Binder substitutions against an IS3 family transposase

The target is an IS3 family transposase from Bacillota, possibly a single domain of it.

Target sequence: MESFLPNRRIKKWLTDVTEFKYYEGPEIHKVYLSAILDLYDRRIVSYVISDTNDLNLAFDTFDQAIETEPEVHPLFHSDRGFQYTHQNFYKRIVEAGMTQSMSRVGKCIDNGPMEGFWGMIKREKYYSKKFTSRTELVAMIENYMDYYNNGRYQRKFGMATLFLTKIIRCCECCGVMAPIALDNEHPRI

Starting minibinder: DAEVEREVDRIERMARRFAARRRSPRPRVEARIVAEERSGGRSTALLRVSISAPGSPRVSYWLKVSSSRLAERLERRVRERFGRQ

Structure prediction before any mutation:
């Protein structure tokens, strides 16, 4: 199906929610992160951090993204979670001039880029330590989101994420290397 | 600066909508410079804007501005408008 489309920019946003835990003595607390990922440039458009995984988590994330990018009307994709199948979420999407898309039943692979992002933040910052306060955990999430959007080099994408993409390397200073997938310390052009 | 005040007013309207949905009378708003990009003697800056209220989620997004000076003024003005929480 998608293999019939020309190689054009795809205006598609993905969304999902993931969970983190922090520990206050014997108590285990949960924090939820909802985010919208732009598939074209792999940038996070907006995100919400909440203590509860409810409808408003998804609604707030969507509403913020629309306010941030009011002139963009992409295909909006999610899994079939209770929040995304809700009539009021569908209504929000349609009123924003977008088309809703959802993963096929039992086919989690359709939301793969969003799950890849969850994997990155968790492998890089979450699994290596136990967080002992909400403040500490939220700070990690916010710092990673800033890092991801503005400073993380993405080998697949070939440059730093959108907002700071022009300052990867200077070609006149260092015999500039195109961002490449060959070798991190041995650039080949 | 009129550009700074227009952006502060936009942020305030977003915060007011957030507060109305959550029945919170005093949303907390933070703006923080998180990155700068310099090219040819010009700089652009990136602010993270966060809106929250007691018992409510924290909503975050980024705002790109045309200079570091403008970003500093915007950060200050947001702190002045929303800093007593």
């Amino acid at each position: 199906m998608e293999s019939f489309l020309p190689n054009r920019r795809i205006k598609k946003w993905l969304t999902d929610v993931t969970e983190f835990k922090y520990y206050e003595g014997p108590e285990i607390h949960k924090v939820y992160l909802s985010a919208i990922l732009d598939l074209y440039d792999r940038r996070i458009v907006s995100y919400v951090i909440s203590d509860t995984n409810d409808l408003n988590l998804a609604f707030d994330t969507f509403d913020q993204a629309i306010e941030t990018e009011p002139e963009v009307h992409p295909l909006f994709h999610s899994d079939r979670g209770f929040q995304y199948t809700h009539q009021n979420f569908y209504k929000r999407i349609v009123e924003a001039g977008m088309t809703q898309s959802m993963s096929r039943v039992g086919k989690c692979i359709d939301n793969g880029p969003m799950e890849g992002f969850w994997g990155m933040i968790k492998r890089e910052k979450y699994y290596s330590k136990k967080f002992t306060s909400r403040t500490e955990l939220v700070a990690m999430i916010e710092n990673y989101m800033d890092y991801y959007n503005n400073g993380r080099y993405q080998r697949k994408f070939g440059m730093a994420t959108l907002f700071l993409t022009k300052i990867i390397r200077c070609c006149e200073c260092c015999g500039v290397m195109a961002p490449i997938a060959l070798d991190n310390e041995h650039p080949r052009i | 600066d009129a550009e700074v005040e227009r952006e502060v007013d936009r942020i305030e309207r977003m915060a007011r909508r957030f507060a109305a949905r959550r029945r919170s009378p005093r949303p907390r708003v933070e703006a923080r410079i998180v990155a700068e990009e310099r090219s040819g003697g010009r700089s652009t800056a990136l602010l993270r804007v966060s809106i929250s209220a007691p018992g409510s989620p924290r909503v975050s997004y980024w705002l790109k501005v045309s200079s570091s000076r403008l970003a500093e003024r915007l950060e200050r003005r947001v702190r002045e408008r929303f800093g007593r929480q």

All structures and binding outcomes here are computed predictions, with no experiments behind them.

1. Q: Is the target predicted to be bound less tightly after Arg21Gln/Ala35Pro/Arg58Ala? A: Yes, much less tightly. In the starting binder, Arg21 (first helix) and Arg58 (third strand) form salt bridges with the target's Asp60 and Glu142, while Ala35 (first strand) only grazes target Asn150. The variant has no reliable docked position. Lost charge pairs or a proline disrupting the strand could be responsible, so the start remains the current lead.

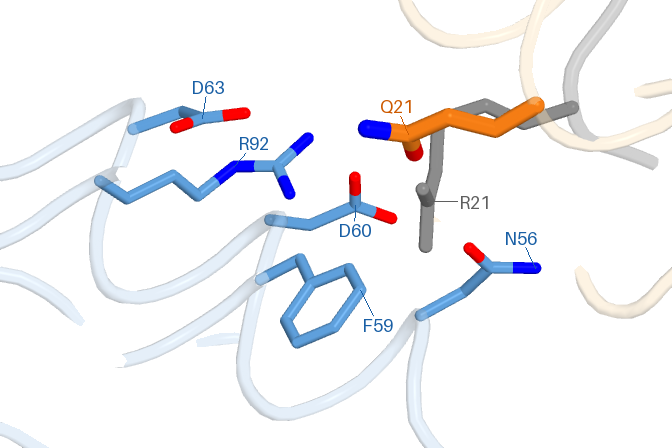
Arg21Gln near target Asp60 and Arg92, with the old side chain gray, the new one orange and target residues blue. In every panel, a dashed line is a polar contact in that particular model; the text goes by what most predictions agree on, which may be fewer bonds.

2. Q: What does Arg21Met do to predicted affinity? A: It lowers it sharply, and the model cannot place the binder with confidence. Methionine is long but uncharged, so it cannot pair with target Asp60. That salt bridge seems to outweigh any repulsion between the binder's arginine and the nearby target Arg92.

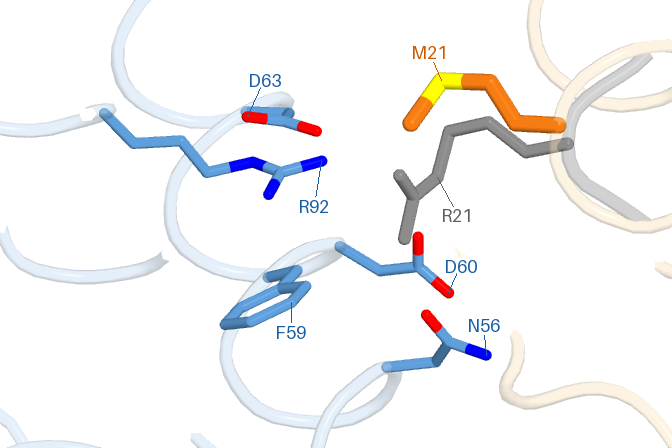
Arg21Met laid onto the earlier pose, near target Asp60, Asp63 and Arg92.

3. Q: Suppose Glu37Met/Arg58Lys/Lys64Arg were introduced. What would happen to predicted binding? A: It would probably weaken. Binder Glu37, on the first strand, rests against target Lys166. On the third strand, Arg58 pairs with target Glu142 and Lys64 brushes target Phe163. Both third-strand swaps keep their charge, yet no dependable complex emerges, and the cause cannot be assigned to one substitution.

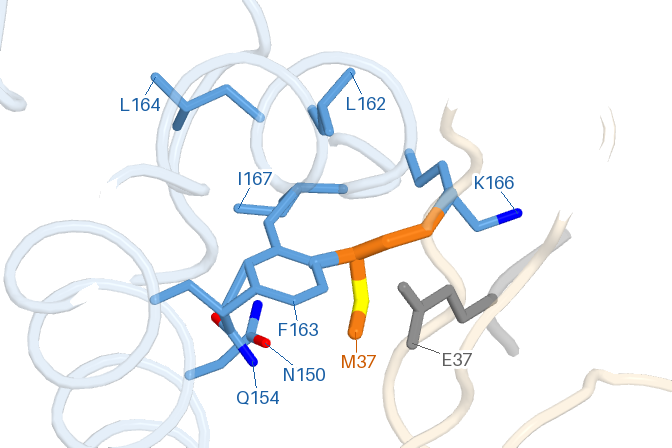
Glu37Met near target Phe163 and Lys166.

4. Q: Could you check whether Arg10Leu gives the target a stronger predicted partner than the current lead? A: No, a far weaker one, with uncertain docking. Arg10, on the binder's first helix, hydrogen-bonds to the backbone of target Glu67. Leucine's side chain has no donor, and the lost positive charge may also matter beside this acidic helix.

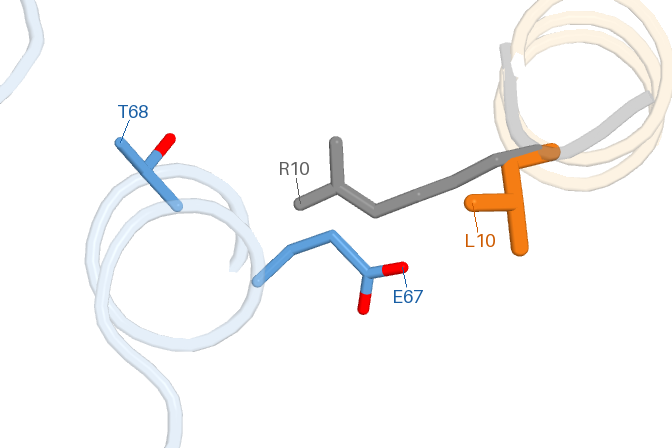
Arg10Leu laid onto the earlier pose, near target Glu67 and Thr68.

5. Q: Is the Tyr61Thr variant a weaker or stronger partner in the model? A: Stronger, it appears. On the binder's third strand, Tyr61 lies against target Gln64 and Thr68. Threonine keeps the Gln64 contact, adds one with target Ser46, and hydrogen-bonds to target Thr68 and the backbone of Val45. Binder Ala35 also settles against target Asn150. A small, polar, strand-favoring residue may let the chains sit closer. This design becomes the current lead.

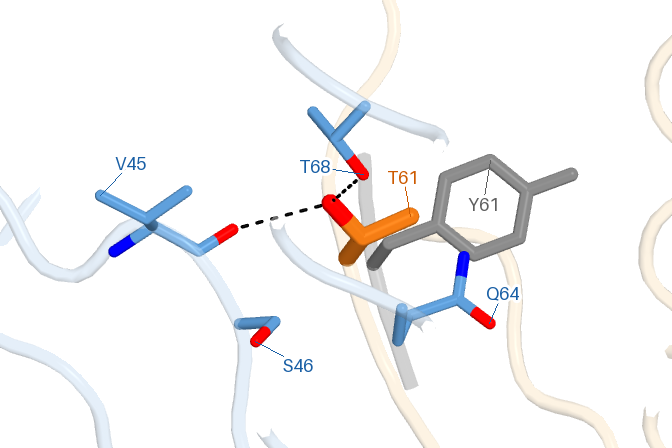
Tyr61Thr with target Val45, Ser46, Gln64 and Thr68.

6. Q: Does Met14Phe improve the computed affinity? A: No, affinity drops steeply. Met14, on the binder's first helix, fits against target Gln64 and Glu67, whereas the phenylalanine variant finds no convincing placement. A rigid ring may not fit where a flexible chain does.

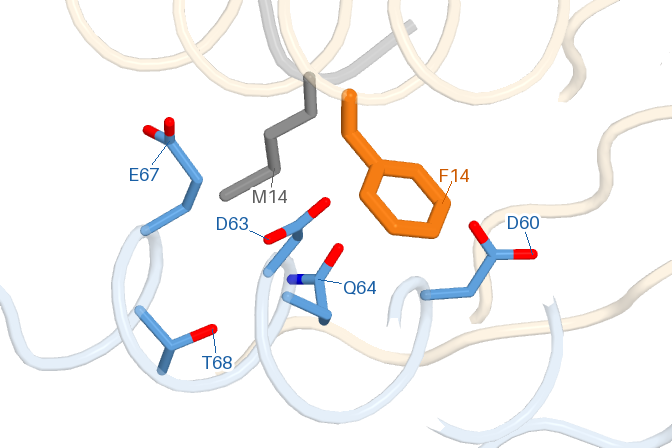
Met14Phe near target Gln64 and Glu67.

7. Q: Is the target expected to be bound less tightly after Glu37Arg? A: No, more tightly. In the current lead, first-strand Glu37 has no consistent target contact. Arginine lies against target Gln154 and hydrogen-bonds to its backbone, although binder Arg48 stops packing against target Glu142. Greater reach and a hydrogen-bond donor plausibly explain the gain, and Arg37 is carried forward.

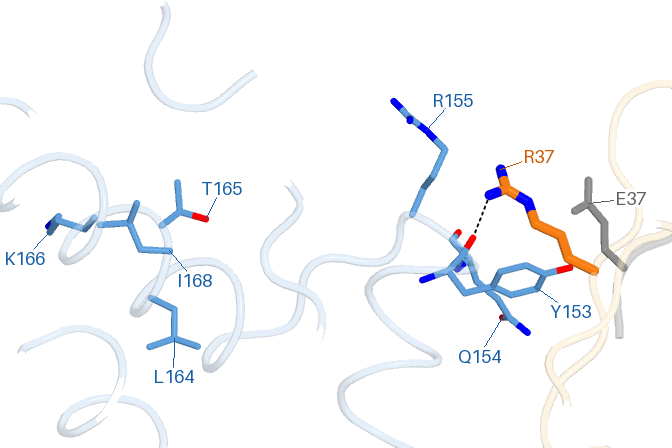
Glu37Arg near target Tyr153 and Gln154.

8. Q: What does Arg22Asn/Arg37Ser/Ser60Ala do to modelled affinity? A: It lowers it greatly, leaving no trustworthy complex. The binder gives up the first-helix salt bridge from Arg22 to target Asp60 and the reach of Arg37 to target Gln154. Third-strand Ser60 pairs with target Tyr47 through backbone atoms, which alanine retains. The arginines are thus the likelier losses, though neither is isolated here.

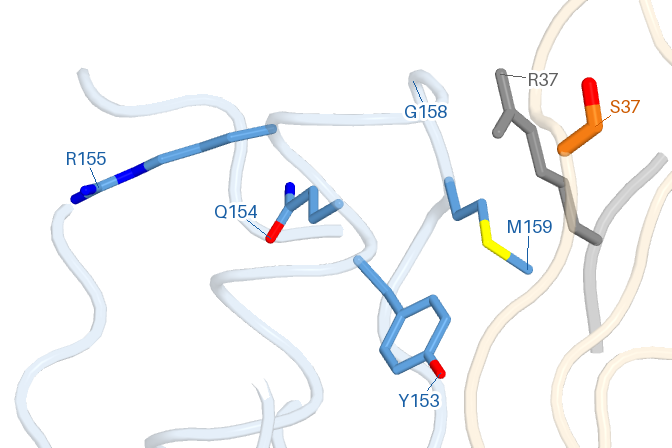
Arg37Ser near target Tyr153 and Gln154.

9. Q: Suppose Arg21Ile were introduced. How would predicted binding respond? A: It would probably weaken a great deal. Binder Arg21 now lies against target Asn56 and Phe59 while pairing with Asp60. With isoleucine, the docking becomes unreliable. As with methionine, a hydrophobic side chain apparently cannot replace the charge.

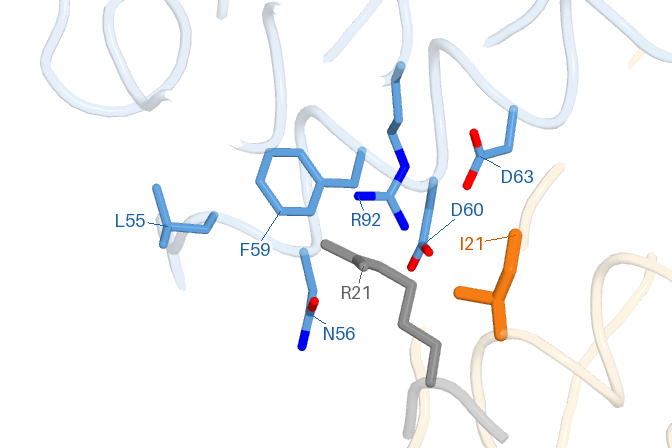
Arg21Ile near target Asn56, Phe59 and Asp60.

10. Q: Does Arg17Lys/Val34Ala/Arg58Leu give the target a stronger predicted partner? A: No, a much weaker one, and the binder shifts. On its first helix, Lys17 keeps the salt bridge to target Glu67 but loses arginine's contact with Asp63. On its first strand, Ala34 trades packing against target Asp146 for a backbone hydrogen bond to Asn150. Binder Leu58 keeps the backbone pairing with target Ile49 and touches Ile49 and Glu142, but cannot form the Glu142 salt bridge. Any of these changes may contribute.

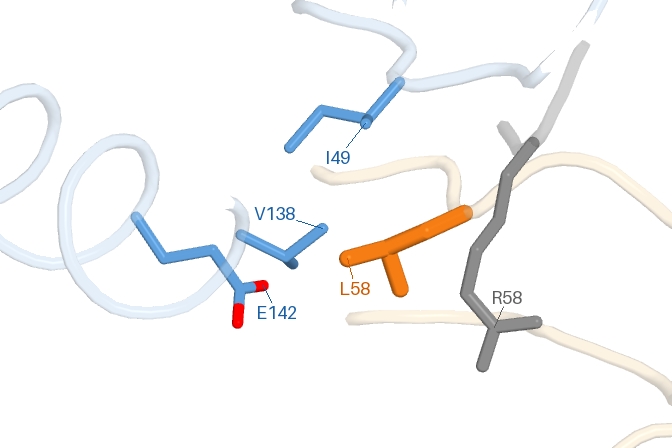
Arg58Leu with target Ile49, Val138 and Glu142.

11. Q: Is the Lys64Ile variant predicted to be a weaker or stronger partner? A: Far weaker, it appears, with no settled binding position. Lys64, on the binder's third strand, lies against target Tyr153. Isoleucine may lack the reach or charge needed, but that contact hardly explains so large a drop.

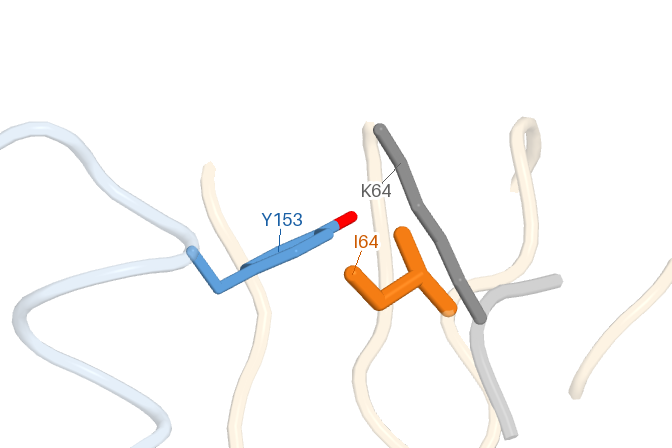
Lys64Ile laid onto the earlier pose, near target Tyr153.

12. Q: Does Val59Ser improve predicted affinity? A: No, affinity drops. Val59, on the binder's third strand, nestles against target Val48 and Gln64. Serine hydrogen-bonds to Gln64 but gives up that packing. On the binder's helix, Arg10 and Met14 gain contacts, while Arg17 approaches the like-charged target Arg92. The new hydrogen bonds seem a poor exchange for nonpolar cover over Val48.

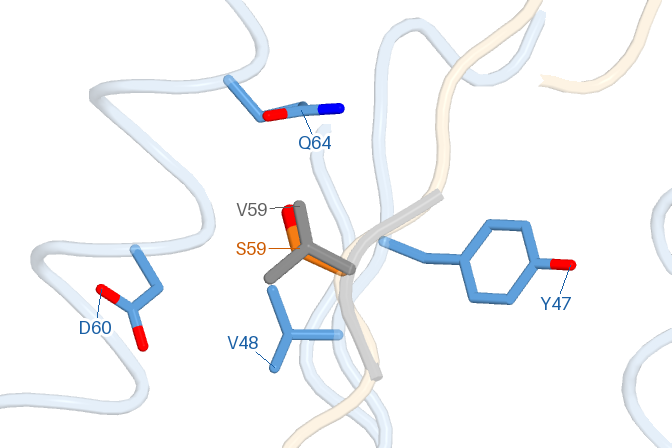
Val59Ser near target Val48 and Gln64.

13. Q: Is the target predicted to be bound less tightly after Val59Leu? A: No, about equally tightly. Leucine preserves valine's contacts with target Val48 and Gln64 and also reaches Asp60. The binder shifts, its Arg10 bonding to the backbone of target Glu67 and its Arg48 touching target Glu142. Either aliphatic residue seems to serve, and the current lead keeps valine.

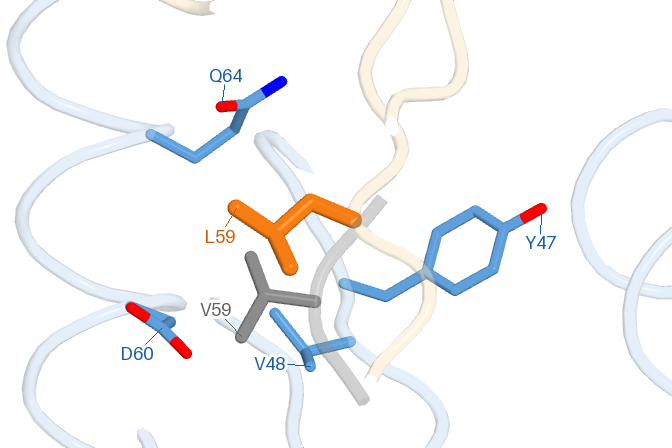
Val59Leu near target Val48, Asp60 and Gln64.

14. Q: What does Trp62Lys do to computed affinity? A: It lowers it severely, and no credible complex remains. Trp62, on the binder's third strand, covers target Ile44, Tyr47, Met145 and Asn149 and hydrogen-bonds to Asp146. Lysine might pair with that aspartate, but a thin, charged chain probably cannot fill this largely hydrophobic patch.

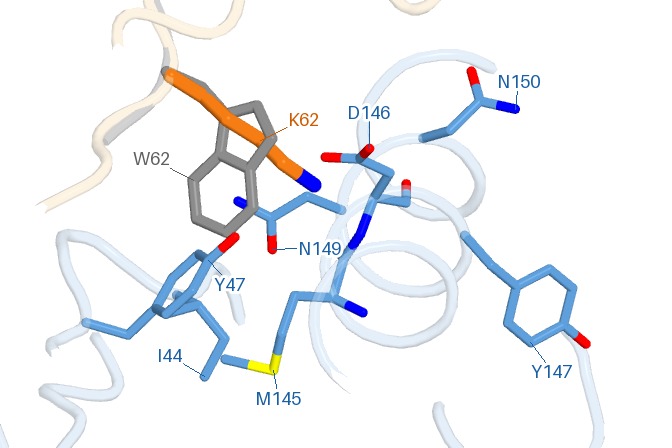
Trp62Lys laid onto the earlier pose, near target Ile44, Tyr47, Met145 and Asp146.

15. Q: Suppose Ser60Val were introduced. What would the model expect of binding? A: It would likely improve. Like serine, this third-strand valine lies against target Tyr47 and pairs with its backbone. The binder's helix gains contacts: Arg10 with target Pro70, Arg13 with Glu67 and Met14 with Gln64. Its strands lose some: Val34 with target Asp146, Arg48's salt bridge with Glu142 and Arg58's backbone pairing with Ile49. These exchanges do not clearly explain the gain, though valine's preference for strands may help. This design becomes the current lead.

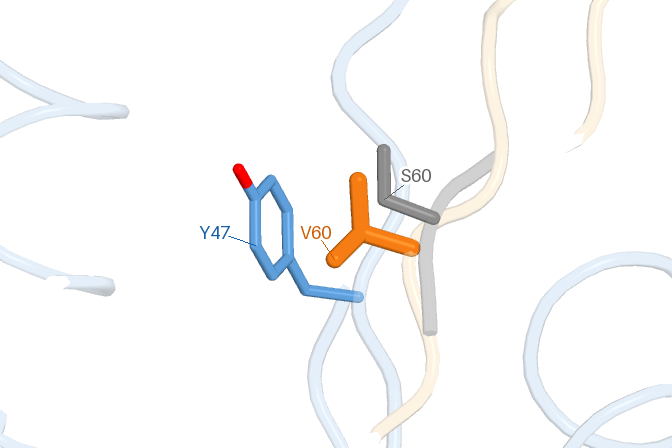
Ser60Val beside target Tyr47.

16. Q: Does Arg22Tyr/Val59Leu/Trp62Phe give the target a stronger predicted partner than the current lead? A: Yes, a stronger one. On the binder's helix, Tyr22 replaces the salt bridge to target Asp60 with packing and a hydrogen bond. Binder Leu59 keeps valine's contacts. Binder Phe62 still covers target Ile44, Tyr47 and Asn149 and pairs with the Val45 backbone, but loses Met145, Asp146 and a hydrogen bond to Asn150. Binder Arg32 and Arg48 gain salt bridges to target Asp146 and Glu142 respectively, while Met14 and Arg17 lose some contacts. Val59Leu alone was neutral in an earlier lead, but no single substitution can be credited. All three are kept.

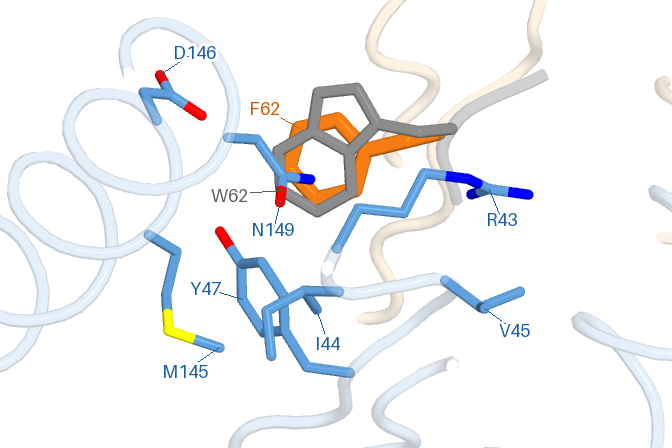
Trp62Phe near target Ile44, Val45, Tyr47 and Asn149.

The best design carries Arg22Tyr/Glu37Arg/Val59Leu/Ser60Val/Tyr61Thr/Trp62Phe. It is predicted to bind far better than the start, with a confidently modelled interface.

Final sequence: DAEVEREVDRIERMARRFAARYRSPRPRVEARIVAERRSGGRSTALLRVSISAPGSPRLVTFLKVSSSRLAERLERRVRERFGRQ

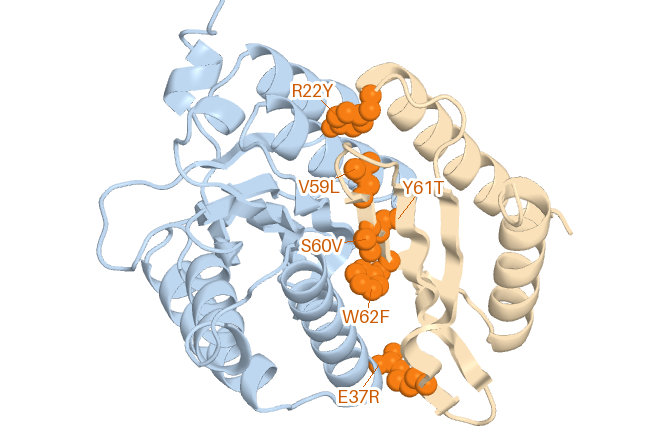
The final complex, with the target pale blue, the binder pale orange and side chains that differ from the start as orange spheres.

The predictions favor a binder strand that pairs with the target's backbone at Val45, Tyr47 and Ile49. Along that strand, they favor valine or leucine at 59 over target Val48, valine at 60 beside target Tyr47, threonine at 61 to bond with target Thr68, and an aromatic ring at 62 over target Ile44 and Tyr47.

Around this core, the preferred designs meet acidic target residues with arginines. Binder positions 10, 13, 17 and 21 face the target helix bearing Asp60, Asp63 and Glu67, while 32, 48 and 58 face target Glu142 and Asp146. Arg21 and Arg10 have the clearest support from single substitutions. Arginine is also favored at binder position 37, reaching the target backbone around Tyr153 and Gln154, and tyrosine can serve at 22 in the final combination.

The predictions argue against hydrophobic replacements for binder Arg10, Arg21 or Lys64, and against phenylalanine in place of Met14, serine at 59 or lysine at 62.